Nanobody design against the antibiotic biosynthesis monooxygenase from Luteimonas

Target sequence: MPTSHADARYGLTGTMRATPGNRDAVVALLLRDVAELKPAGCHLYVVGLDPEDADLIRVTEVWDSRQAHRDSLQLPSVRAAIAEAMPMLTGEFTRTEFSAVGGLGLPE

Starting nanobody, numbered sequentially along the chain: QVQLQESGGGLVQAGGSLRLSCAASGNISGITWNGWYRQAPGKEREFVAGIAGGTTVYADSVKGRFTISRDNAKNTVYLQMNSLKPEDTAVYYCAAADMDLQILYWGQGTQVTVSS

Computed backbone of the complex, before any changes:
């Protein structure tokens, strides 16, 4: 059965900087209620600690589409986490989008 | 492409109240979070209150005295400030964050001065 490989999924990777002493608290918020992301169209959600910068958090995500990711930001659990995390963030962010064409651990 | 405009600042006696407004215009569909910060002379800008959806968060110094709210029909965020203290004197800035939780948009600031 043919499947279109032009339908690559939406990838997103980036960083955010916590205010000093708050990285673990922000990570806890980012990992709260993550089970809700899968039915919202998330295929990969990885939260990492930068090994050299104690305030820097790295996040990599893969979603069904850009729209699925946008819609997830309206979930009550996600909005609550955003409201709680923002005061512990400096506002320094990086973001790179990519087309996720596949990978070990991603659905075909 | 979002413009934020604060209003409602001014001079008020200690114990008094003010309501700040932050009207948003432009392409607001990407805004995920709204907040208020303040900066007193010689100090760093500090968080005051934030809102996303139905969740609000406050700095400890203002809990129980300040209330943040949002009127979606008017695209306006409010900060109701009650029981004002001289320590609340600052320029107040409204802020908005995008989908990546990056604060991309700031108002120009409105002065609040609380006299004893």
């Amino acid at each position: 059965m043919p499947t279109s490989h032009a339908d690559a999924r939406y990838g997103l990777t980036g960083t955010m900087r916590a205010t000093p002493g708050n990285r673990d608290a922000v990570v806890a918020l980012l990992l709260r209620d993550v089970a809700e992301l899968k039915p919202a169209g998330c295929h990969l959600y990885v939260v990492g600690l930068d090994p050299e910068d104690a305030d820097l958090i790295r996040v990599t995500e893969v979603w069904d589409s850009r729209q699925a990711h946008r819609d997830s930001l309206q979930l009550p659990s996600v909005r609550a986490a955003i409201a709680e995390a923002m005061p512990m963030l400096t506002g320094e962010f990086t973001r790179t989008e990519f087309s996720a064409v596949g990978g070990l651990g991603l659905p075909e | 492409q979002v413009q934020l405009q604060e209003s409602g600042g001014g001079l008020v006696q200690a114990g008094g109240s003010l309501r700040l407004s932050c009207a948003a215009s432009g392409n607001i569909s990407g805004i995920t979070w709204n907040g208020w910060y303040r900066q007193a002379p010689g100090k760093e800008r500090e968080f005051v209150a934030g809102i996303a959806g139905g969740t609000t968060v406050y700095a400890d110094s203002v809990k129980g005295r300040f209330t943040i709210s949002r009127d979606n029909a008017k695209n306006t965020v409010y900060l109701q400030m009650n029981s004002l203290k001289p320590e609340d004197t600052a320029v107040y800035y409204c802020a908005a964050a995008d989908m990546d939780l990056q604060i991309l948009y700031w108002g120009q600031g409105t002065q609040v001065t609380v006299s004893s």

All structures and binding changes here are a computer model's predictions, not measurements.

Step 1, p.Trp33Met + p.Gly53Arg + p.Asp100Trp, is predicted to bind far more weakly than the starting design, which remains the reference. In that design, Trp33 of CDR1 rests against the target's Ile82 and Met86, Gly53 of CDR2 grazes target Arg79, and Asp100 of CDR3 forms a salt bridge with target Arg95. The model cannot place the variant reliably. Losing the aromatic ring, losing the ion pair or putting one arginine beside another could each be responsible.

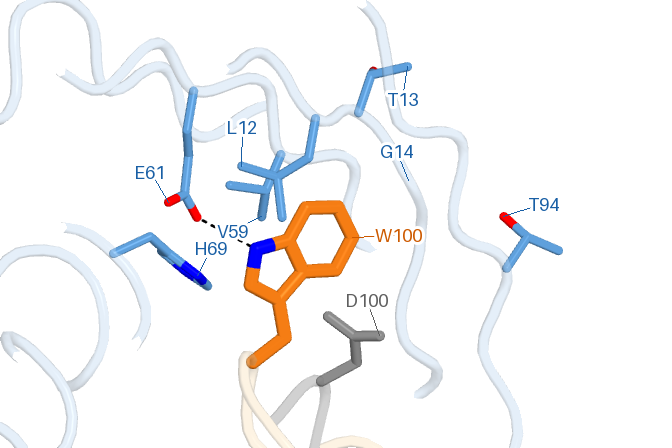
The p.Asp100Trp site near target Leu12, Val59, Glu61 and His69, with the old side chain gray, the new one orange and target residues blue. Here and below, any dashes link polar atoms that lie close in one sampled model; the text goes by what most predictions agree on, which may be fewer bonds.

Step 2, p.Gly30Ser + p.Thr32Val + p.Ala52Ser, comes out ahead in the prediction and becomes the reference. In CDR1, Thr32 lay against target Leu73, whereas Val32 meets Ile82 and makes a backbone hydrogen bond to Arg79. In CDR2, Ser52 keeps alanine's contacts with target Arg79, Ile82 and Ala83 and adds a hydrogen bond to Arg79. Binder position 30 has no lasting contact before or after. A better grip around Arg79 is the likely explanation, though no single mutation can be credited.

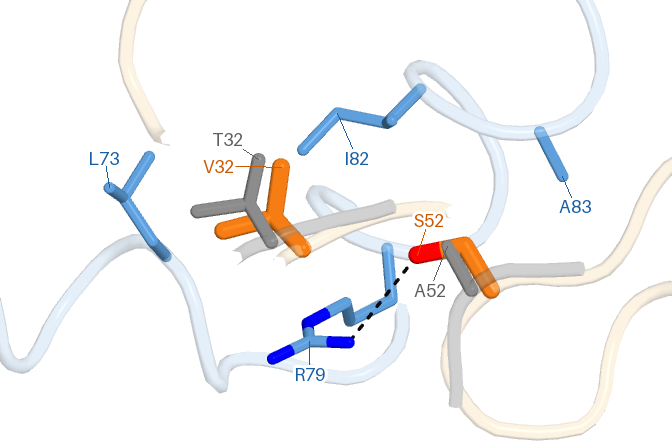
Mutations p.Ala52Ser and p.Thr32Val with target Leu73, Arg79, Ile82 and Ala83.

Step 3, p.Ile31Val, leaves predicted binding about the same, and the reference stands. Either side chain at this CDR1 position only brushes target Arg79, so removing one carbon probably costs little buried surface.

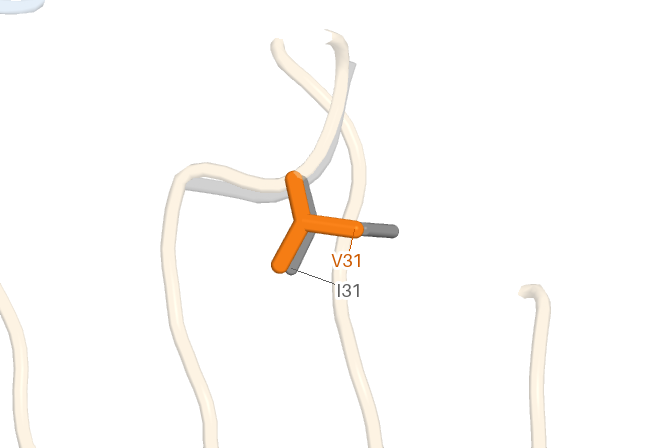
The p.Ile31Val site, with no target residue near enough to draw.

With p.Trp33Asp, step 4 falls far behind in the prediction and is dropped. Asp33 keeps none of tryptophan's hold on target Ile82 and Met86, and the nanobody docks differently. A short, charged side chain is a poor partner for these nonpolar residues: it covers little of them and is costly to strip of water.

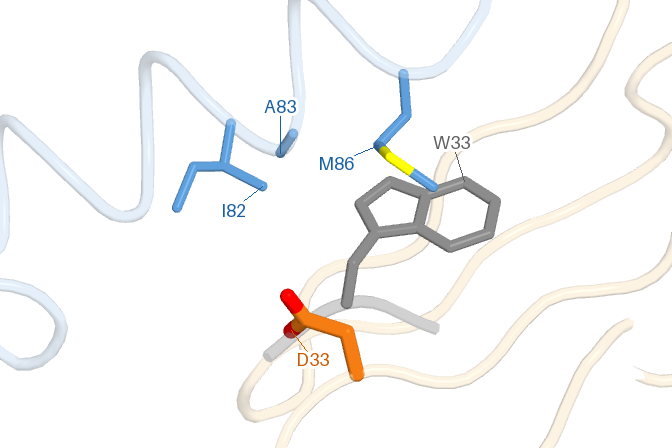
Mutation p.Trp33Asp beside target Ile82, Ala83 and Met86.

Step 5 tries p.Trp33Ile, which is predicted to bind far more weakly and is not kept. No dependable docked structure emerges. Since isoleucine is nonpolar, the result suggests that hydrophobicity alone is not enough, and that target Ile82 and Met86 call for the broad, flat ring of tryptophan.

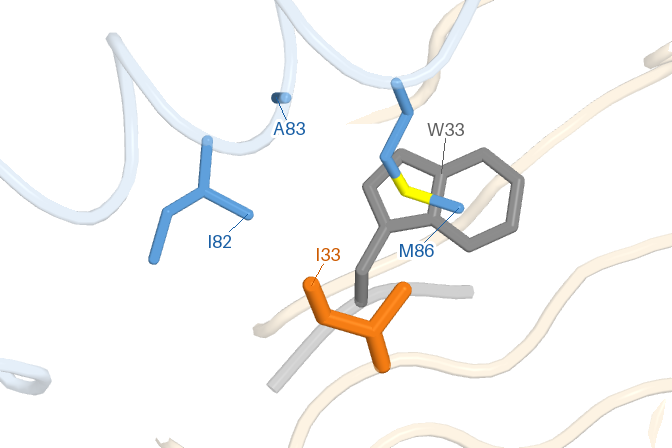
Mutation p.Trp33Ile beside target Ile82, Ala83 and Met86.

In step 6, p.Val32Trp + p.Leu101Ile comes out far behind the reference in the prediction. Trp32 still reaches target Ile82 but lacks the backbone hydrogen bond to Arg79. In CDR3, Leu101 sat against target Ile82, Met86 and Leu89, while Ile101 finds no regular partner. The nanobody moves, taking its Trp33 off Ile82 and its Ser52 off Arg79 and Ala83. Added bulk at 32 or branching near the backbone at 101 could be the cause.

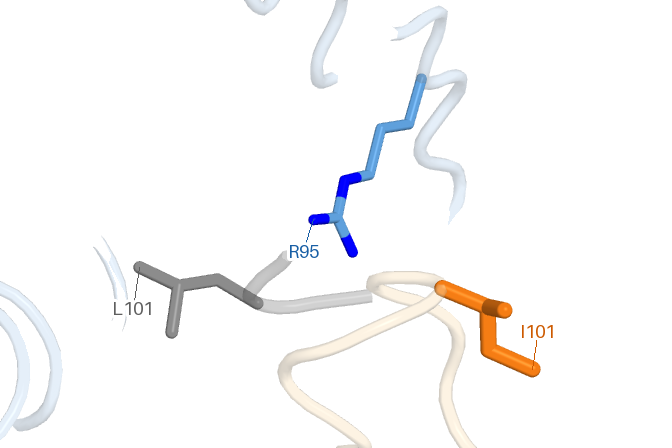
Mutation p.Leu101Ile near target Arg95, with the old binder superimposed on the new pose.

For step 7, p.Ile31Gln + p.Trp33Met + p.Asp100Glu, the model predicts much weaker binding, so the reference is unchanged. Gln31 loses the faint contact with target Arg79, and Met33 does reach Ile82 and Met86. Glu100 keeps aspartate's charge but not its salt bridge to target Arg95, only skimming Arg66, Arg70, Leu73 and Arg95 as the nanobody repositions. Side-chain length may matter at 100, but the missing Trp33 could account for the loss by itself.

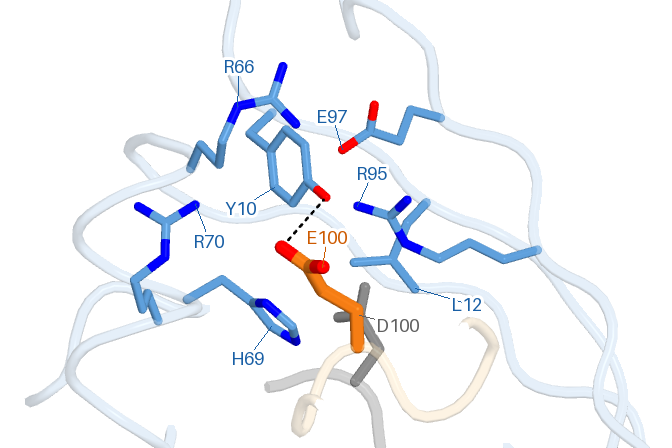
Mutation p.Asp100Glu among target Arg66, His69, Arg70 and Arg95, with the old binder overlaid on the new pose.

Step 8, p.Leu101Phe, is predicted to bind more tightly and is carried forward as the reference. Phe101 leaves the nonpolar patch of target Ile82, Met86 and Leu89 and lies against Arg66, a reasonable partner for an aromatic ring. The docking adjusts: binder Asp100 gains a salt bridge to Arg66, Ser52 a hydrogen bond to the Arg79 backbone, and Met99 a contact with Phe93. Some packing is lost, including that of binder Val32 with Ile82. The benefit may come from this rearrangement as much as from the ring.

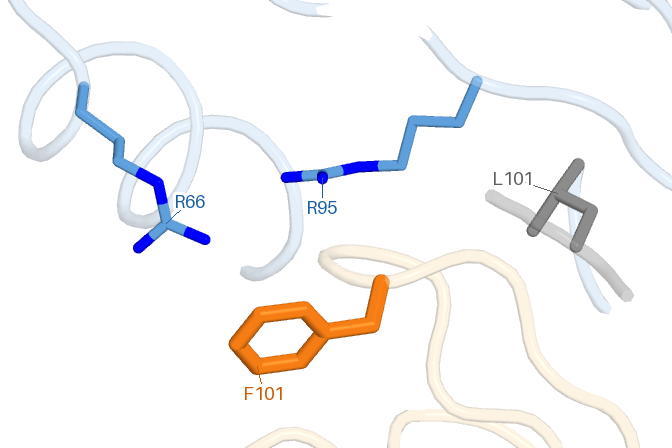
Mutation p.Leu101Phe with target Arg66 and Arg95, the old binder superimposed on the new pose.

Step 9 combines p.Val32Gln + p.Ser52His + p.Leu104His and lands far behind in the prediction, so it is discarded. In the reference, Val32 and Ser52 both hydrogen-bond to target Arg79, and Leu104 of CDR3 covers Met86 and Gly91. The variant's placement is too uncertain to read contacts from. Histidine may crowd the serine's site, and positions 32 and 104 both trade a nonpolar side chain for a polar one.

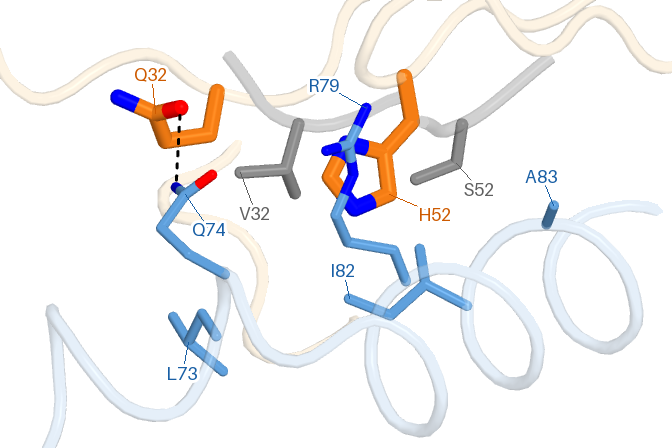
Mutations p.Ser52His and p.Val32Gln near target Leu73, Arg79, Ile82 and Ala83.

Step 10, p.Ser52Lys + p.Val57Asn + p.Leu104Ile, is predicted to bind much more weakly and is set aside. It yields no trustworthy complex. Lysine would bring a long, positive side chain up to target Arg79, asparagine replaces the CDR2 valine that leans on Ala83 and Glu84, and isoleucine reshapes the contact with Met86 and Gly91. Their effects cannot be separated.

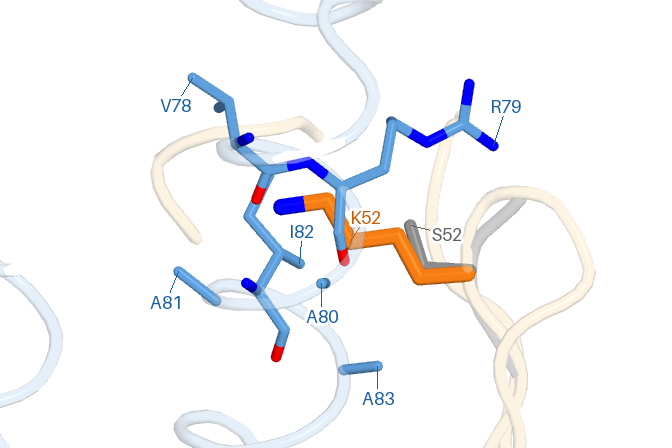
Mutation p.Ser52Lys near target Arg79, Ala80, Ile82 and Ala83, with the variant overlaid on the earlier design's pose.

In step 11, p.Ser52Asp + p.Thr55Trp trails the reference by a wide margin in the prediction. Asp52 forms a salt bridge with target Arg79, in place of serine's hydrogen bonds and packing. Thr55 of CDR2 fitted against target Ala80 and Ala83, while Trp55 just grazes Ala83. The nanobody is displaced, its Val32 leaving Arg79 and its Trp33 leaving Ile82. The new ion pair apparently does not repay the lost fit along this helix.

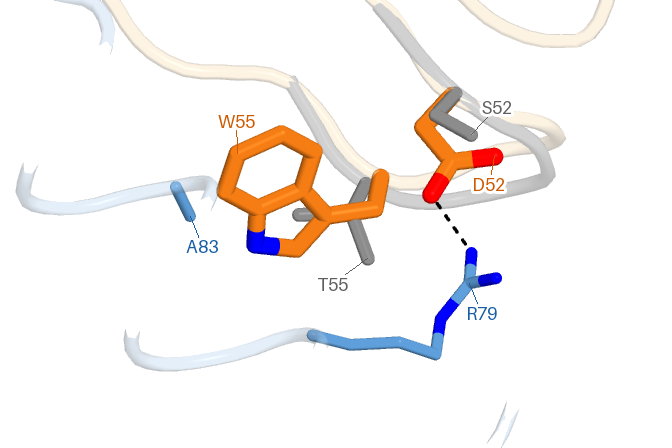
Mutations p.Ser52Asp and p.Thr55Trp with target Arg79 and Ala83, the old binder superimposed on the new pose.

Step 12, p.Ala97Leu, comes out roughly level in the prediction and is not adopted. The larger CDR3 side chain keeps target Met86 and extends to Phe93. Meanwhile binder Met99 loses Phe93 and Ser52 loses a hydrogen bond to Arg79, so the contacts seem to be redistributed with no net benefit.

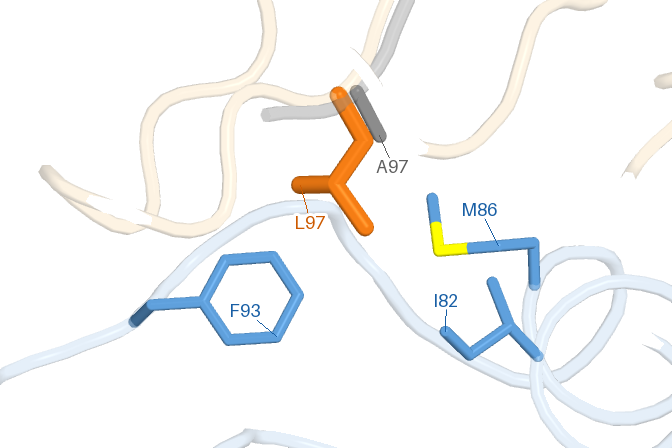
Mutation p.Ala97Leu with target Ile82, Met86 and Phe93.

Much weaker binding is predicted for step 13, p.Ser52Asp + p.Val57Tyr + p.Asp100Thr, and the reference holds. Asp52 again pairs with target Arg79, and Tyr57 keeps Ala83 but loses Glu84. Asp100 had salt bridges to target Arg66, Arg70 and Arg95, whereas neutral Thr100 merely rests against Leu73 and Arg95. Leaving that positive cluster without a countercharge is plausibly costly, though the binder also moves and its Val32 and Trp33 slip as in step 11.

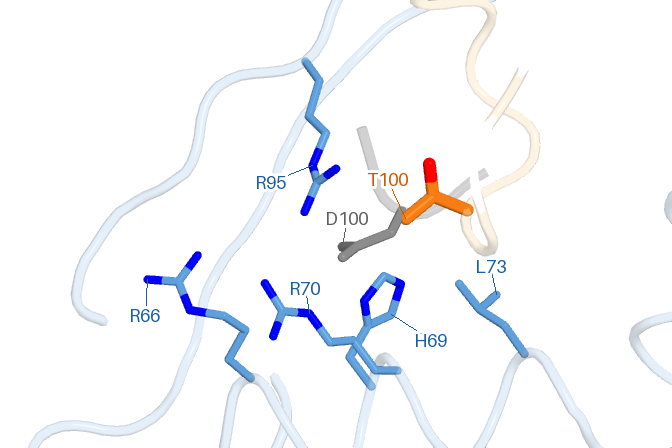
Mutation p.Asp100Thr among target Arg66, Arg70, Leu73 and Arg95.

Step 14, p.Ser29Tyr + p.Val32Tyr + p.Ser52Asp, finishes far behind in the prediction and is dropped. Tyr29 in CDR1 loses serine's slight contact with target Arg79's neighbouring helical residue Arg70. Tyr32 hydrogen-bonds to Arg79 and Asp52 forms its salt bridge there, but the nanobody resettles with Trp33 off target Ile82 and Thr55 off Ala80 and Ala83. The Asp52 variants share this loss of Trp33 packing, which casts suspicion on the aspartate without isolating it.

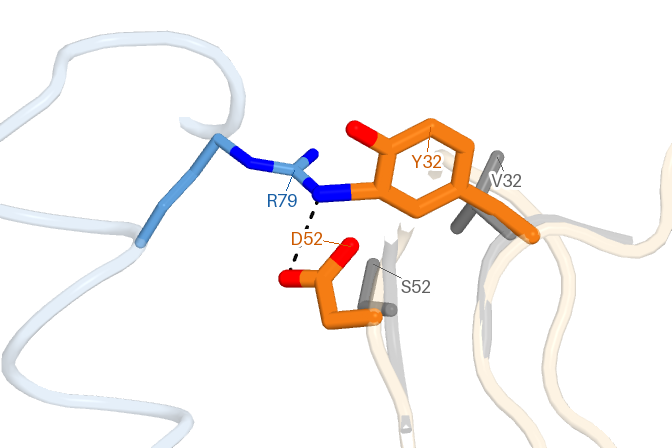
Mutations p.Val32Tyr and p.Ser52Asp at target Arg79, with the old binder overlaid on the new pose.

Step 15, p.Ser30Val + p.Thr55Phe + p.Met99Gln, makes little difference to predicted binding, and the reference stays. Val30 gives up the hydrogen bond that Ser30 makes to target Arg70 in the reference. Phe55 spreads over target Pro76, Arg79 and Ala80, while Gln99 exchanges methionine's contacts with Leu73, Ile82 and Phe93 for Arg70. Binder Ser52 also loses its hydrogen bonds. The new aromatic surface may offset these losses, or the lost contacts may matter little.

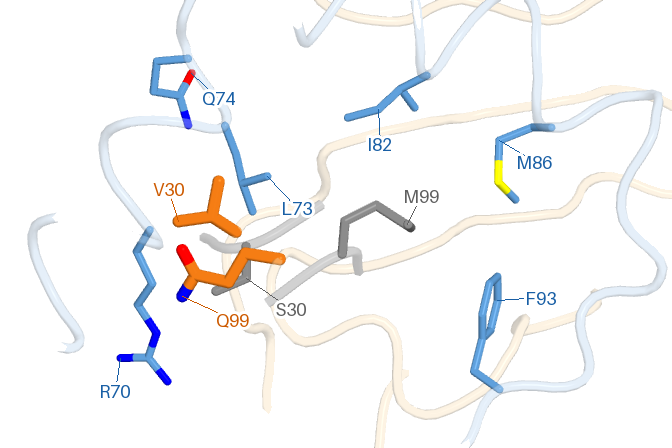
Mutations p.Met99Gln and p.Ser30Val near target Arg70, Leu73, Ile82 and Phe93.

Step 16, p.Ser29Arg + p.Ser52Gly + p.Phe101Gly, is predicted to bind more weakly and is not kept. Arg29 only brushes target Gln74. Gly52 loses serine's hydrogen bonds and most of its contact with Arg79 and Ala83, and Gly101 gives up Arg66. The glycines remove packing surface and may loosen their loops, either of which could explain the decline.

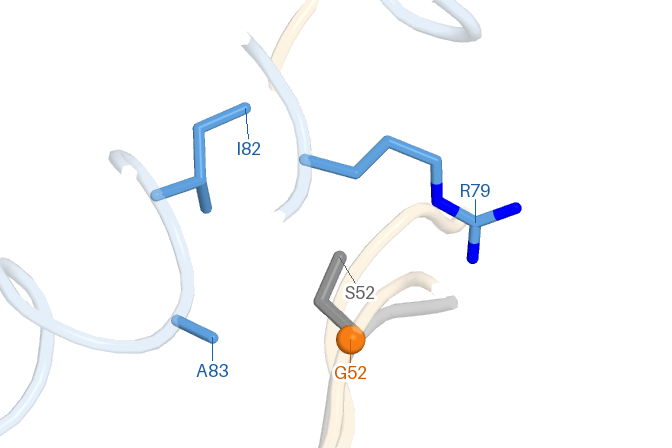
Mutation p.Ser52Gly beside target Arg79, Ile82 and Ala83.

Step 17, p.Phe101Leu + p.Gln102Trp, comes out ahead in the prediction and becomes the reference. The restored Leu101 only skims target Arg66 and Arg95. Gln102 in CDR3 touched target Phe93 and Arg95, and Trp102 keeps these while reaching across the strands to Leu12, Gly14 and Met16. A glycine leaves room on a sheet's surface that a flat ring can fill. This variant differs from the step 2 design only by Trp102, so the predicted gain over that design belongs to the tryptophan.

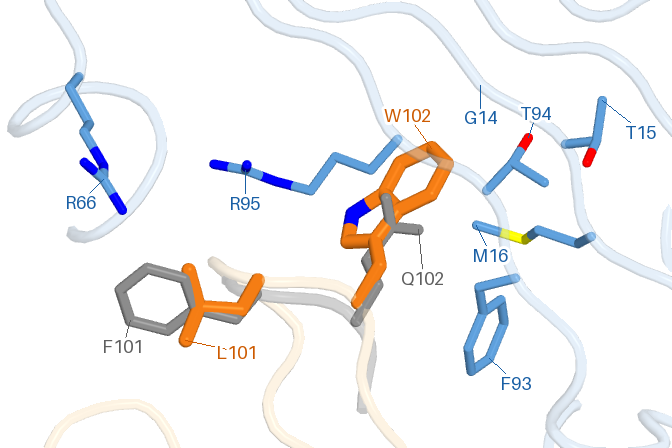
Mutations p.Gln102Trp and p.Phe101Leu with target Gly14, Met16, Arg66, Phe93 and Arg95.

The step 17 design is the best overall and is predicted to bind far more tightly than the start, with a confidently modelled interface. It carries p.Gly30Ser + p.Thr32Val + p.Ala52Ser + p.Gln102Trp.

Final sequence: QVQLQESGGGLVQAGGSLRLSCAASGNISSIVWNGWYRQAPGKEREFVAGISGGTTVYADSVKGRFTISRDNAKNTVYLQMNSLKPEDTAVYYCAAADMDLWILYWGQGTQVTVSS

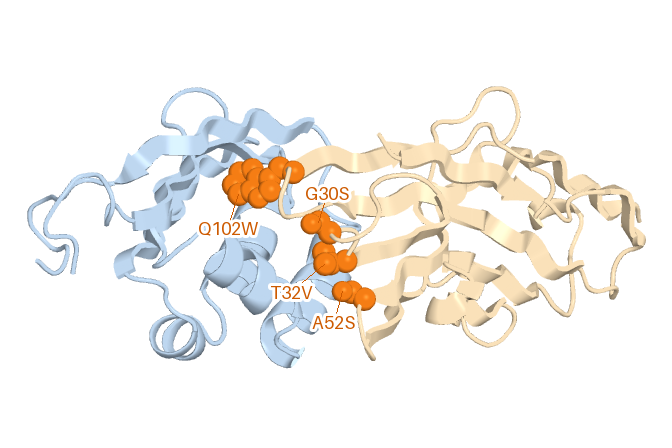
The final complex, with the target pale blue, the binder pale orange and side chains that differ from the start as orange spheres.

The predictions favor a binder with a tryptophan on each of two largely nonpolar patches: Trp33 against target Ile82 and Met86, and Trp102 on the strands bearing Leu12, Gly14, Met16 and Phe93. They also favor a short acidic side chain, Asp100, facing target Arg66, Arg70 and Arg95, although it was never mutated alone. Along the target helix from Arg79 to Glu84, compact, uncharged binder residues do well, namely Val32, Ser52, Thr55 and Val57. Binder Phe47, Ala97, Met99 and Leu104 complete the interface at target Pro87, Met86, Leu73 with Phe93, and Gly91, respectively.

Conservative or nonpolar changes at binder positions 31 and 97 are tolerated without predicted gain, and position 101 accepts leucine or phenylalanine, depending on its surroundings. The clearest thing to avoid is replacing Trp33. On the weaker evidence of combined mutations, the predictions also disfavor bulky or charged residues at 52, large side chains at 32 and substitutions for Asp100, and they do not reward a salt bridge to target Arg79 that comes at the expense of the surrounding packing.